The target, a cupin domain protein from Stappiaceae: MLANHVPETPGDVVHTIVPSARGFAEHVDHQTVEGGEDPVFGNVEWRTLICANKTPSNGLVFGVASFPCHGRLNPHRHEPAEFYYGLTGSGTVTIDSEDLPIGPGIAVFIPANAVHGVVAGEEGLCMAYGFPTDKFENVAYEFG

The starting design, a minibinder of 67 residues: SIGAIKNLIMYIDEEKGKVEVRARYEGKVYAFRFYFTPEEMREILAMSFSERFALFKRKALEEVLRQ

Structure prediction before any mutation:
């Protein structure tokens, strides 16, 4: 039996909801701050809002990254593809030696396994990030 | 269990023949440094991404269990 399935009668249309996860909302201010200054990854903080080890979700990781003036996320790669979306400030995303701008309203697509890094501008940068995967903790990062 | 290693970060320093590994295991963060000959490093760099991560996830677990 699919969970909560209700059999149909003639003339009725019943939409069966297959429960995998319930809808929810998360606020950035309620999240733990991670990152900071680090010789390996650079100088960036982030807050994860949607992630299967924190929230009742699947298939998506979503968070917000904050860079101080001239902050960096050093060049790295990981298996899942990723997107960024600029919220405030400005910066440059480098993907395989190609520089792309990021700032409010700009989305950046990062292919699976592509080497990429971020350098924030003078005003800093705040951007969203997302992965098509369940858990951030399972995304392995390769720097260097 | 290899599946218990989380938040894996590798920093590969080919010049020094070094791979620095950070990982979380049972809520605790660990950091290890592995040193390789130039030949071993060439073999590591010739691996796929998945092969390198599997290797260093296993090495990290082995070191954690020796603690």
């Amino acid at each position: 039996m699919l969970a909560n399935h209700v059999p149909e009668t003639p003339g009725d249309v019943v939409h069966t909801i297959v429960p995998s996860a319930r809808g929810f909302a998360e606020h950035v201010d309620h999240q733990t701050v991670e990152g900071g200054e680090d010789p390996v990854f650079g100088n960036v903080e982030w807050r994860t809002l949607i992630c299967a080890n924190k929230t009742p979700s699947n298939g998506l990781v979503f968070g917000v990254a904050s860079f101080p003036c001239h902050g960096r996320l050093n060049p790295h790669r990981h298996e899942p593809a990723e997107f960024y979306y600029g919220l405030t400030g400005s910066g440059t995303v480098t993907i395989d030696s190609e520089d792309l701008p990021i700032g409010p309203g700009i989305a950046v697509f990062i292919p699976a396994n592509a080497v990429h890094g971020v350098v924030a501008g003078e005003e800093g940068l705040c951007m969203a990030y997302g992965f098509p995967t369940d858990k951030f903790e399972n995304v392995a990062y390769e720097f260097g | 269990s290899i599946g218990a290693i989380k938040n894996l970060i590798m920093y590969i320093d080919e010049e020094k023949g070094k791979v620095e590994v950070r990982a979380r295991y049972e809520g605790k963060v660990y950091a290890f440094r592995f040193y390789f000959t130039p030949e071993e490093m060439r073999e590591i760099l010739a691996m796929s991404f998945s092969e390198r991560f599997a290797l260093f996830k296993r090495k990290a677990l082995e070191e954690v269990l020796r603690q």

The site centred on the target's C-terminal stretch, from Glu137 to Gly144. The binder's first strand and the loop before it ran along this stretch, making backbone hydrogen bonds to target Glu137, Tyr141 and Phe143. Its second strand reached target Asp38 and Val40, while its second helix lay against target Glu142 and the loop carrying Arg77. All structures and changes in binding were computed, not measured in the laboratory. Each mutant was made from and compared with the parent, meaning the best design up to that point.

The change p.Arg52Lys, in the binder's second helix, made the modelled interaction much weaker. Arg52 had formed a salt bridge with target Glu142, despite lying near the positive target Arg77. With lysine, the binder could not be placed reliably. Since the charge was preserved, arginine's longer reach or its forked guanidinium group probably mattered.

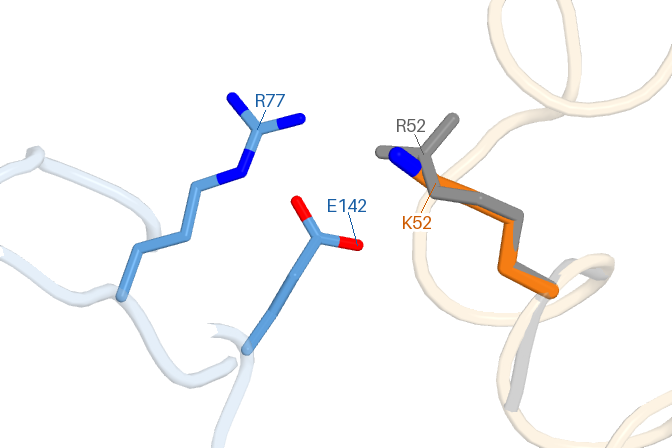
The change p.Arg52Lys, overlaid on the parent's pose, with the old side chain in gray, the new one in orange and target Arg77 and Glu142 in blue. Dashes in these pictures mark polar contacts in a single prediction; the text counts only contacts that most of the models share.

A mutant combining p.Leu8Gly in the loop with p.Met10Tyr in the first strand was far less likely to bind, by the model. Leu8 had rested on target Ala140 and Met10 on target Glu142, and both had made backbone hydrogen bonds to the target strand. No dependable complex emerged. Glycine may have loosened the loop, or tyrosine crowded the strand, but their effects could not be separated.

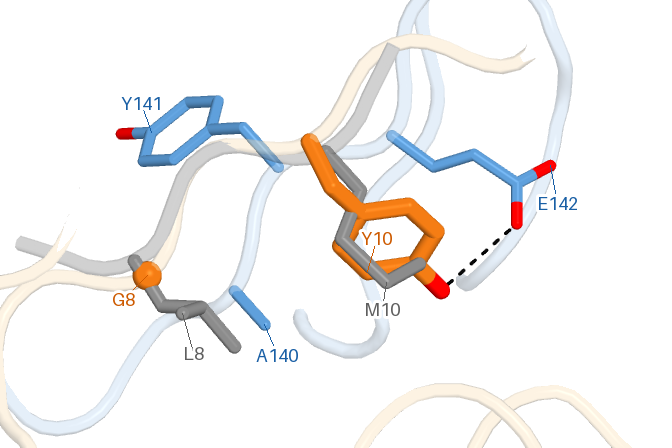
The changes p.Leu8Gly and p.Met10Tyr beside target Ala140, Tyr141 and Glu142.

With p.Asn7His, in the loop before the first strand, predicted affinity was lower. Like asparagine, histidine lay against target Glu137 and shared a backbone hydrogen bond with it, so the contacts did not explain the loss.

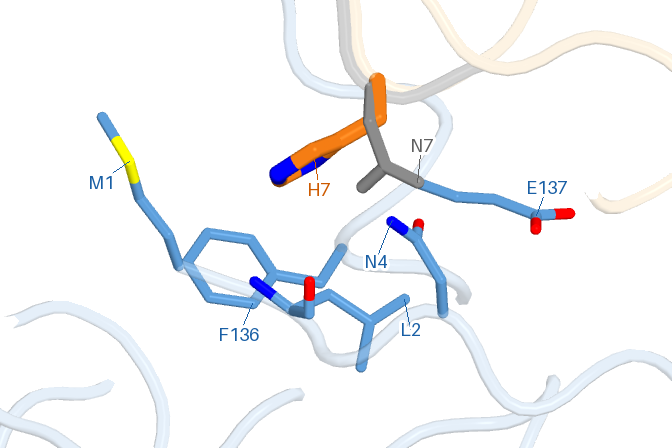
The change p.Asn7His near target Phe136 and Glu137, with the parent overlaid on the mutant's pose.

At the same position, p.Asn7Gln had a negative predicted effect. Glutamine kept the amide group, added one methylene and retained the contacts with target Glu137. Asparagine may simply have suited the loop's shape better than either larger residue.

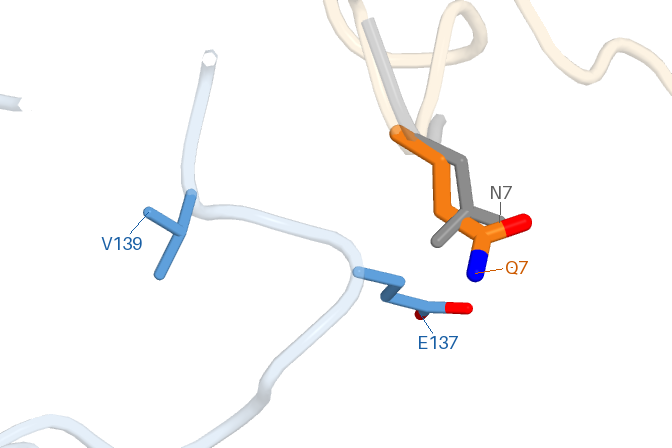
The change p.Asn7Gln beside target Glu137 and Val139.

The mutant p.Phe53Trp, altered in the second helix, was predicted to bind more tightly and became the parent. Phenylalanine had touched target Ala140, Tyr141 and Glu142, whereas tryptophan touched only Ala140. Reaching more target residues was therefore no guarantee of a better prediction.

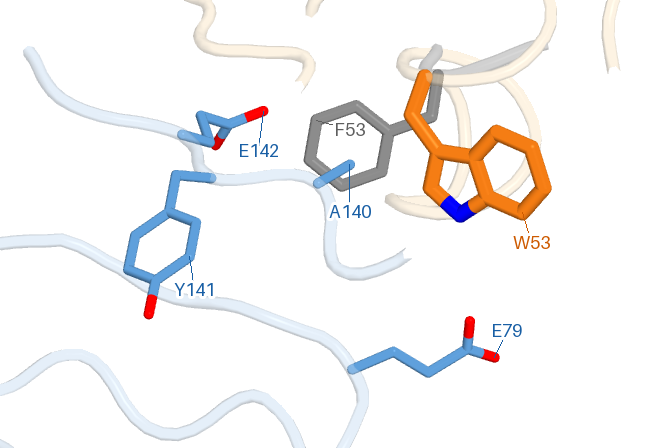
The change p.Phe53Trp among target Glu79, Ala140, Tyr141 and Glu142.

Replacing that tryptophan, in p.Trp53Val, made the modelled interaction stronger again, and valine was carried forward. The small, branched side chain kept the contact with target Ala140. Size alone could not account for the order, because both a larger and a smaller residue had outperformed phenylalanine. One reading was that hydrophobic contact with Ala140 was enough here, and that valine supplied it with the least bulk to accommodate.

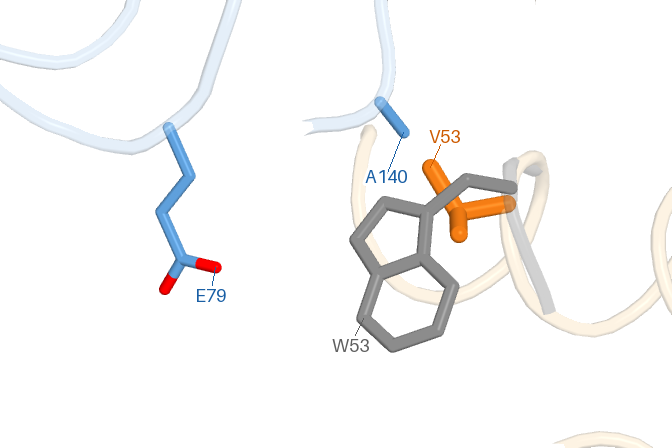
The change p.Trp53Val next to target Glu79 and Ala140.

Together, p.Tyr11Val and p.Ile12Val in the first strand lowered predicted affinity sharply. Tyr11 had covered target Val40, Phe143 and Gly144, while Ile12 had leaned on target Glu142 and paired with the backbone of Phe143. The mutant's position on the target was uncertain. Valine generally suits strands, so lost side-chain packing seemed the likelier cause, though neither change was tested alone.

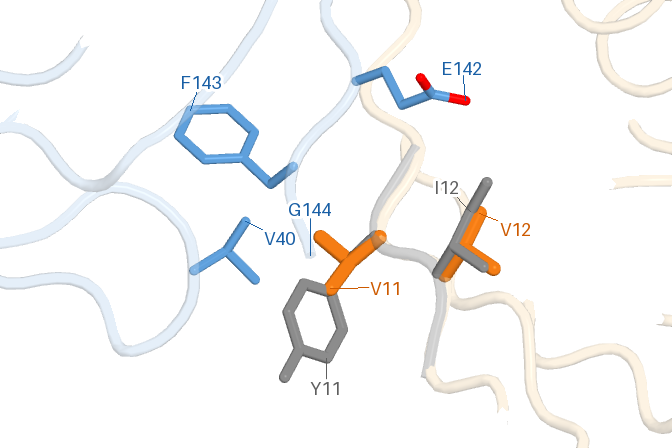
The changes p.Tyr11Val and p.Ile12Val, overlaid on the parent's pose, with target Val40, Glu142, Phe143 and Gly144.

For p.Ile9Val in the first strand with p.Arg33Ala in the third, the predicted effect was positive, and both changes entered the parent. Ile9 had contacted target Phe143, and the shorter valine met both Phe143 and Phe41. Binder position 33 had no consistent contact with the target before or after. A closer fit against the two aromatic rings was plausible, but an indirect contribution from Ala33 could not be excluded.

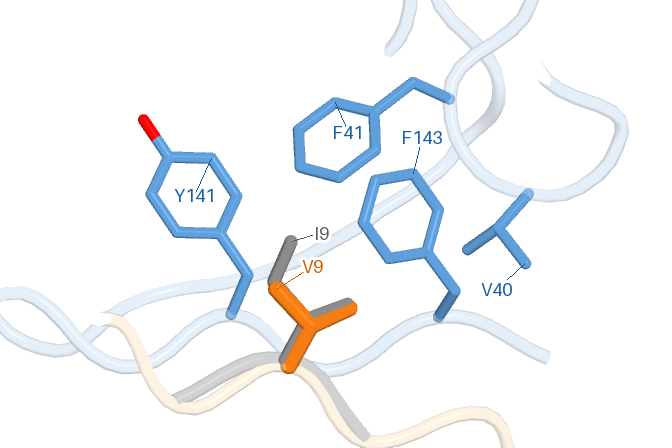
The change p.Ile9Val among target Val40, Phe41, Tyr141 and Phe143.

The mutant carrying p.Tyr11Gln in the first strand and p.Phe49Arg in the second helix was predicted to bind much more weakly. In the parent, Tyr11 lay over target Val40, Phe143 and Gly144, and Phe49 nestled among target Arg77, His78, Glu79, Ala140 and Glu142. With both rings replaced by flexible polar chains, no convincing binding arrangement was found. Either loss could have been responsible, as could the added positive charge near target Arg77.

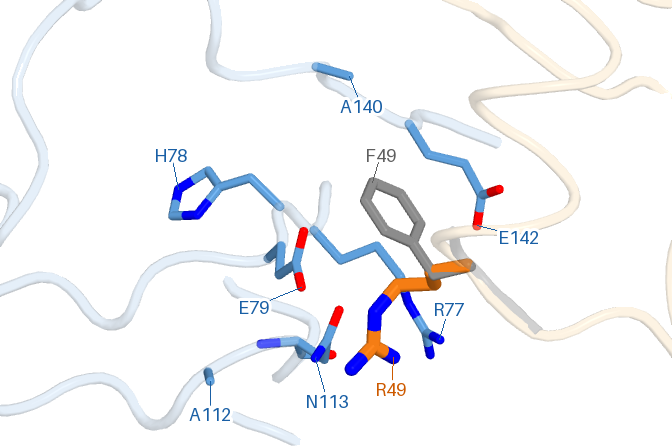
The change p.Phe49Arg, overlaid on the parent's pose, near target Arg77, His78, Glu79, Ala140 and Glu142.

Pairing p.Val9Phe in the first strand with p.Arg52Glu in the second helix had a strongly negative predicted effect. Phe9 kept target Phe41 and Phe143 and also reached Val40. Glu52 reversed the electrostatic pattern, bridging to target Arg77 but placing a negative charge near Glu142. Elsewhere, binder Arg22 lost its packing against target Val40, and binder Phe49 lost touch with Ala140. The interface appeared to have shifted, through either change or both.

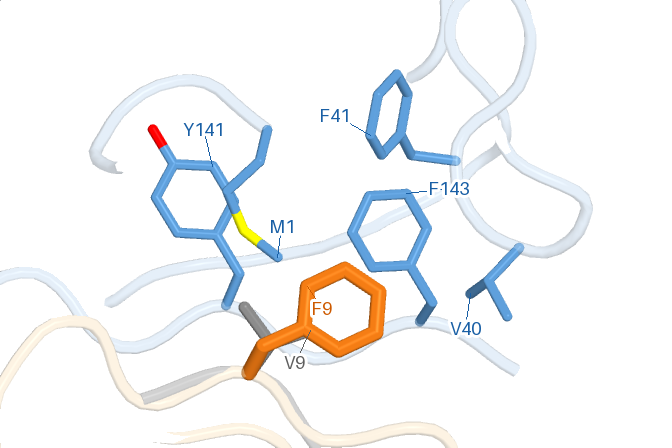
The change p.Val9Phe near target Val40, Phe41 and Phe143, with the parent overlaid on the mutant's pose.

The loop change p.Asn7Phe left the design much less likely to bind, by the model. Phenylalanine preserved the contacts with target Glu137 and added Phe136 and Tyr141, but the parent's salt bridge between binder Arg24 and target Glu137 disappeared. That loss may have outweighed the new packing. Histidine, glutamine and phenylalanine had all fallen short, consistent with a loop that preferred compact asparagine.

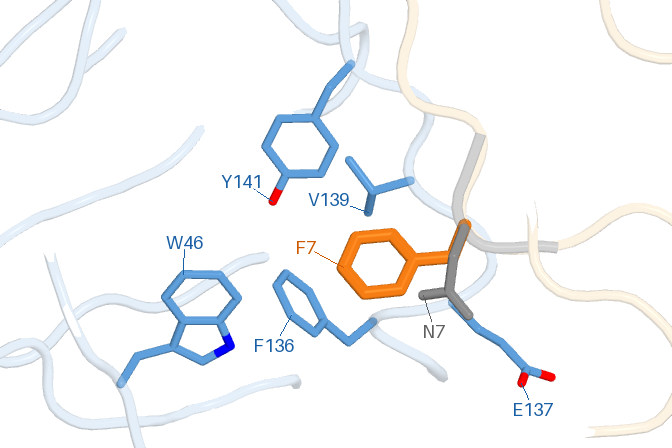
The change p.Asn7Phe beside target Phe136, Glu137 and Tyr141.

After p.Arg52Ala in the second helix, predicted affinity was far lower. Alanine gave up the salt bridge to target Glu142 and made no lasting contact of its own. Any relief from repulsion by target Arg77 apparently counted for less than that bridge.

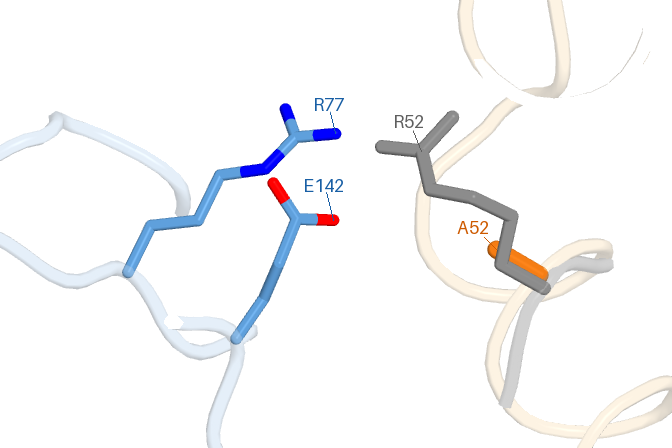
The change p.Arg52Ala with target Arg77 and Glu142.

In the first strand, p.Val9Tyr greatly weakened the modelled interaction. Tyrosine stayed against target Phe143 but exchanged Phe41 for Tyr141. Its large ring probably could not settle where valine had fitted.

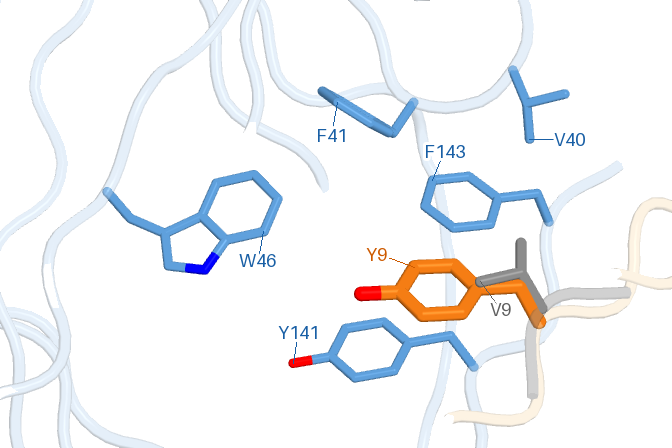
The change p.Val9Tyr among target Phe41, Tyr141 and Phe143.

One residue along, p.Met10Arg gave a mutant predicted to bind far more weakly. Arginine retained methionine's backbone bonds to target Tyr141 and Phe143 and its packing against Glu142. It even added a salt bridge to Glu142 and a hydrogen bond to the Tyr141 backbone, although binder Val9 lost contact with target Phe41. The new polar bonds may not have repaid that loss and the cost of stripping water from a charged group.

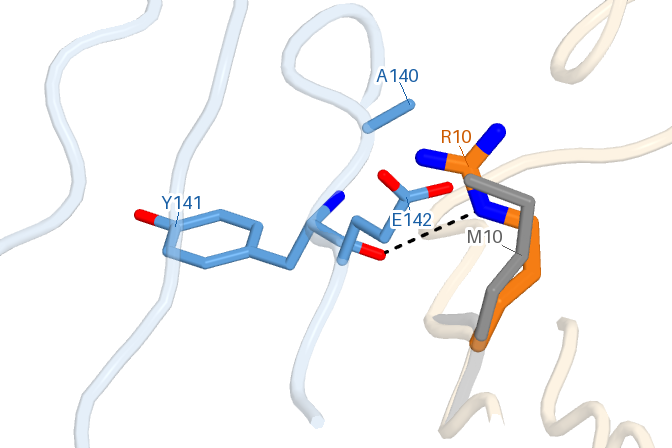
The change p.Met10Arg beside target Ala140, Tyr141 and Glu142.

The predicted effect of p.Leu8Met, in the loop, was negative. Methionine kept leucine's contact with target Ala140 and the backbone bond to Tyr141, but binder Phe49 no longer touched Ala140. Branched leucine perhaps organised the packing around that alanine better than a flexible chain did.

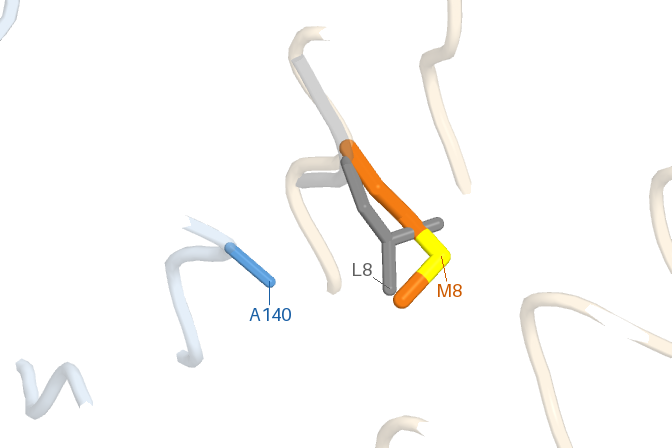
The change p.Leu8Met at target Ala140, with the parent overlaid on the mutant's pose.

Adding a hydroxyl in the second helix, through p.Phe49Tyr, lowered predicted affinity. The ring still met target Arg77, His78, Glu79 and Glu142, but its packing against Ala140 gave way to a hydrogen bond with that residue's backbone. A nonpolar ring tip seemed to suit this spot better.

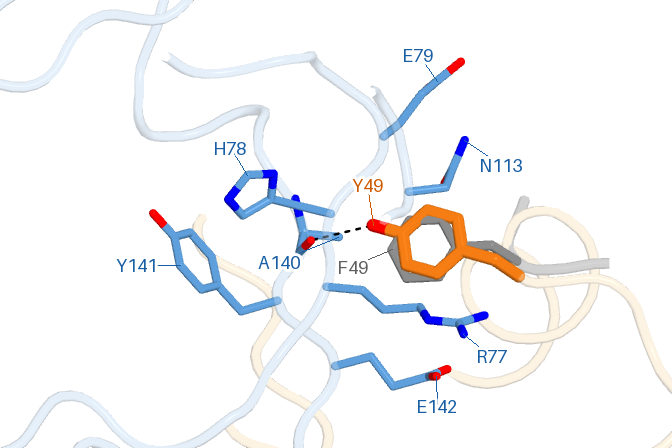
The change p.Phe49Tyr among target Arg77, His78, Glu79, Ala140 and Glu142.

With p.Val9Arg in the first strand, the modelled interaction became much weaker. Valine had sat against target Phe41 and Phe143, whereas the mutant yielded no trustworthy placement. A long, charged side chain was presumably a poor match for that aromatic patch.

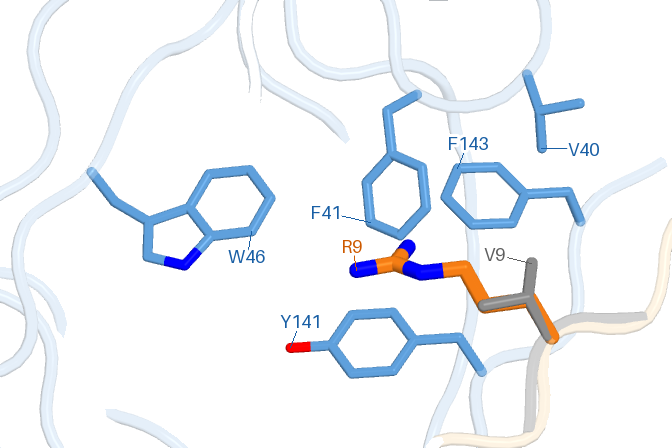
The change p.Val9Arg, overlaid on the parent's pose, near target Phe41, Tyr141 and Phe143.

The best design overall carried p.Ile9Val, p.Arg33Ala and p.Phe53Val, and was predicted to bind far more tightly than the start, with a confidently modelled interface.

Its sequence was: SIGAIKNLVMYIDEEKGKVEVRARYEGKVYAFAFYFTPEEMREILAMSFSERVALFKRKALEEVLRQ

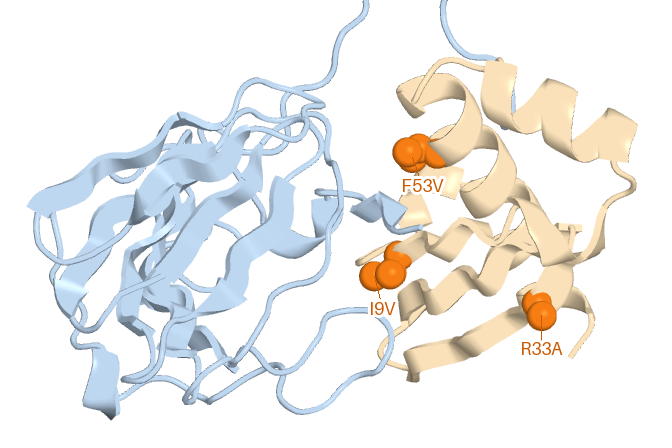
The whole final complex, with the target in pale blue, the binder in pale orange and the side chains that differed from the start as orange spheres.

Taken together, the predictions favored a binder whose residues 7 to 12 followed the target's C-terminal stretch through backbone hydrogen bonds. Along that segment they preferred compact Asn7 at target Glu137, branched Leu8 at Ala140 and small, hydrophobic Val9 against Phe41 and Phe143. Uncharged Met10 and Ile12 lay against target Glu142 and aromatic Tyr11 covered Val40 and Phe143, although the evidence for positions 11 and 12, and for valine over isoleucine at 9, came only from paired changes.

In the binder's second helix, the predictions favored a nonpolar ring at 49, arginine at 52 to bridge to target Glu142, and valine at 53 against target Ala140. Binder Arg22 and Arg24, never varied, supplied salt bridges to target Asp38 and Glu137. The changes to avoid, by the model, were larger residues at 7, bulky or charged ones at 9, arginine at 10, a hydroxyl on the ring at 49 and replacement of Arg52. New contacts were a poor guide when they came at the expense of existing ones.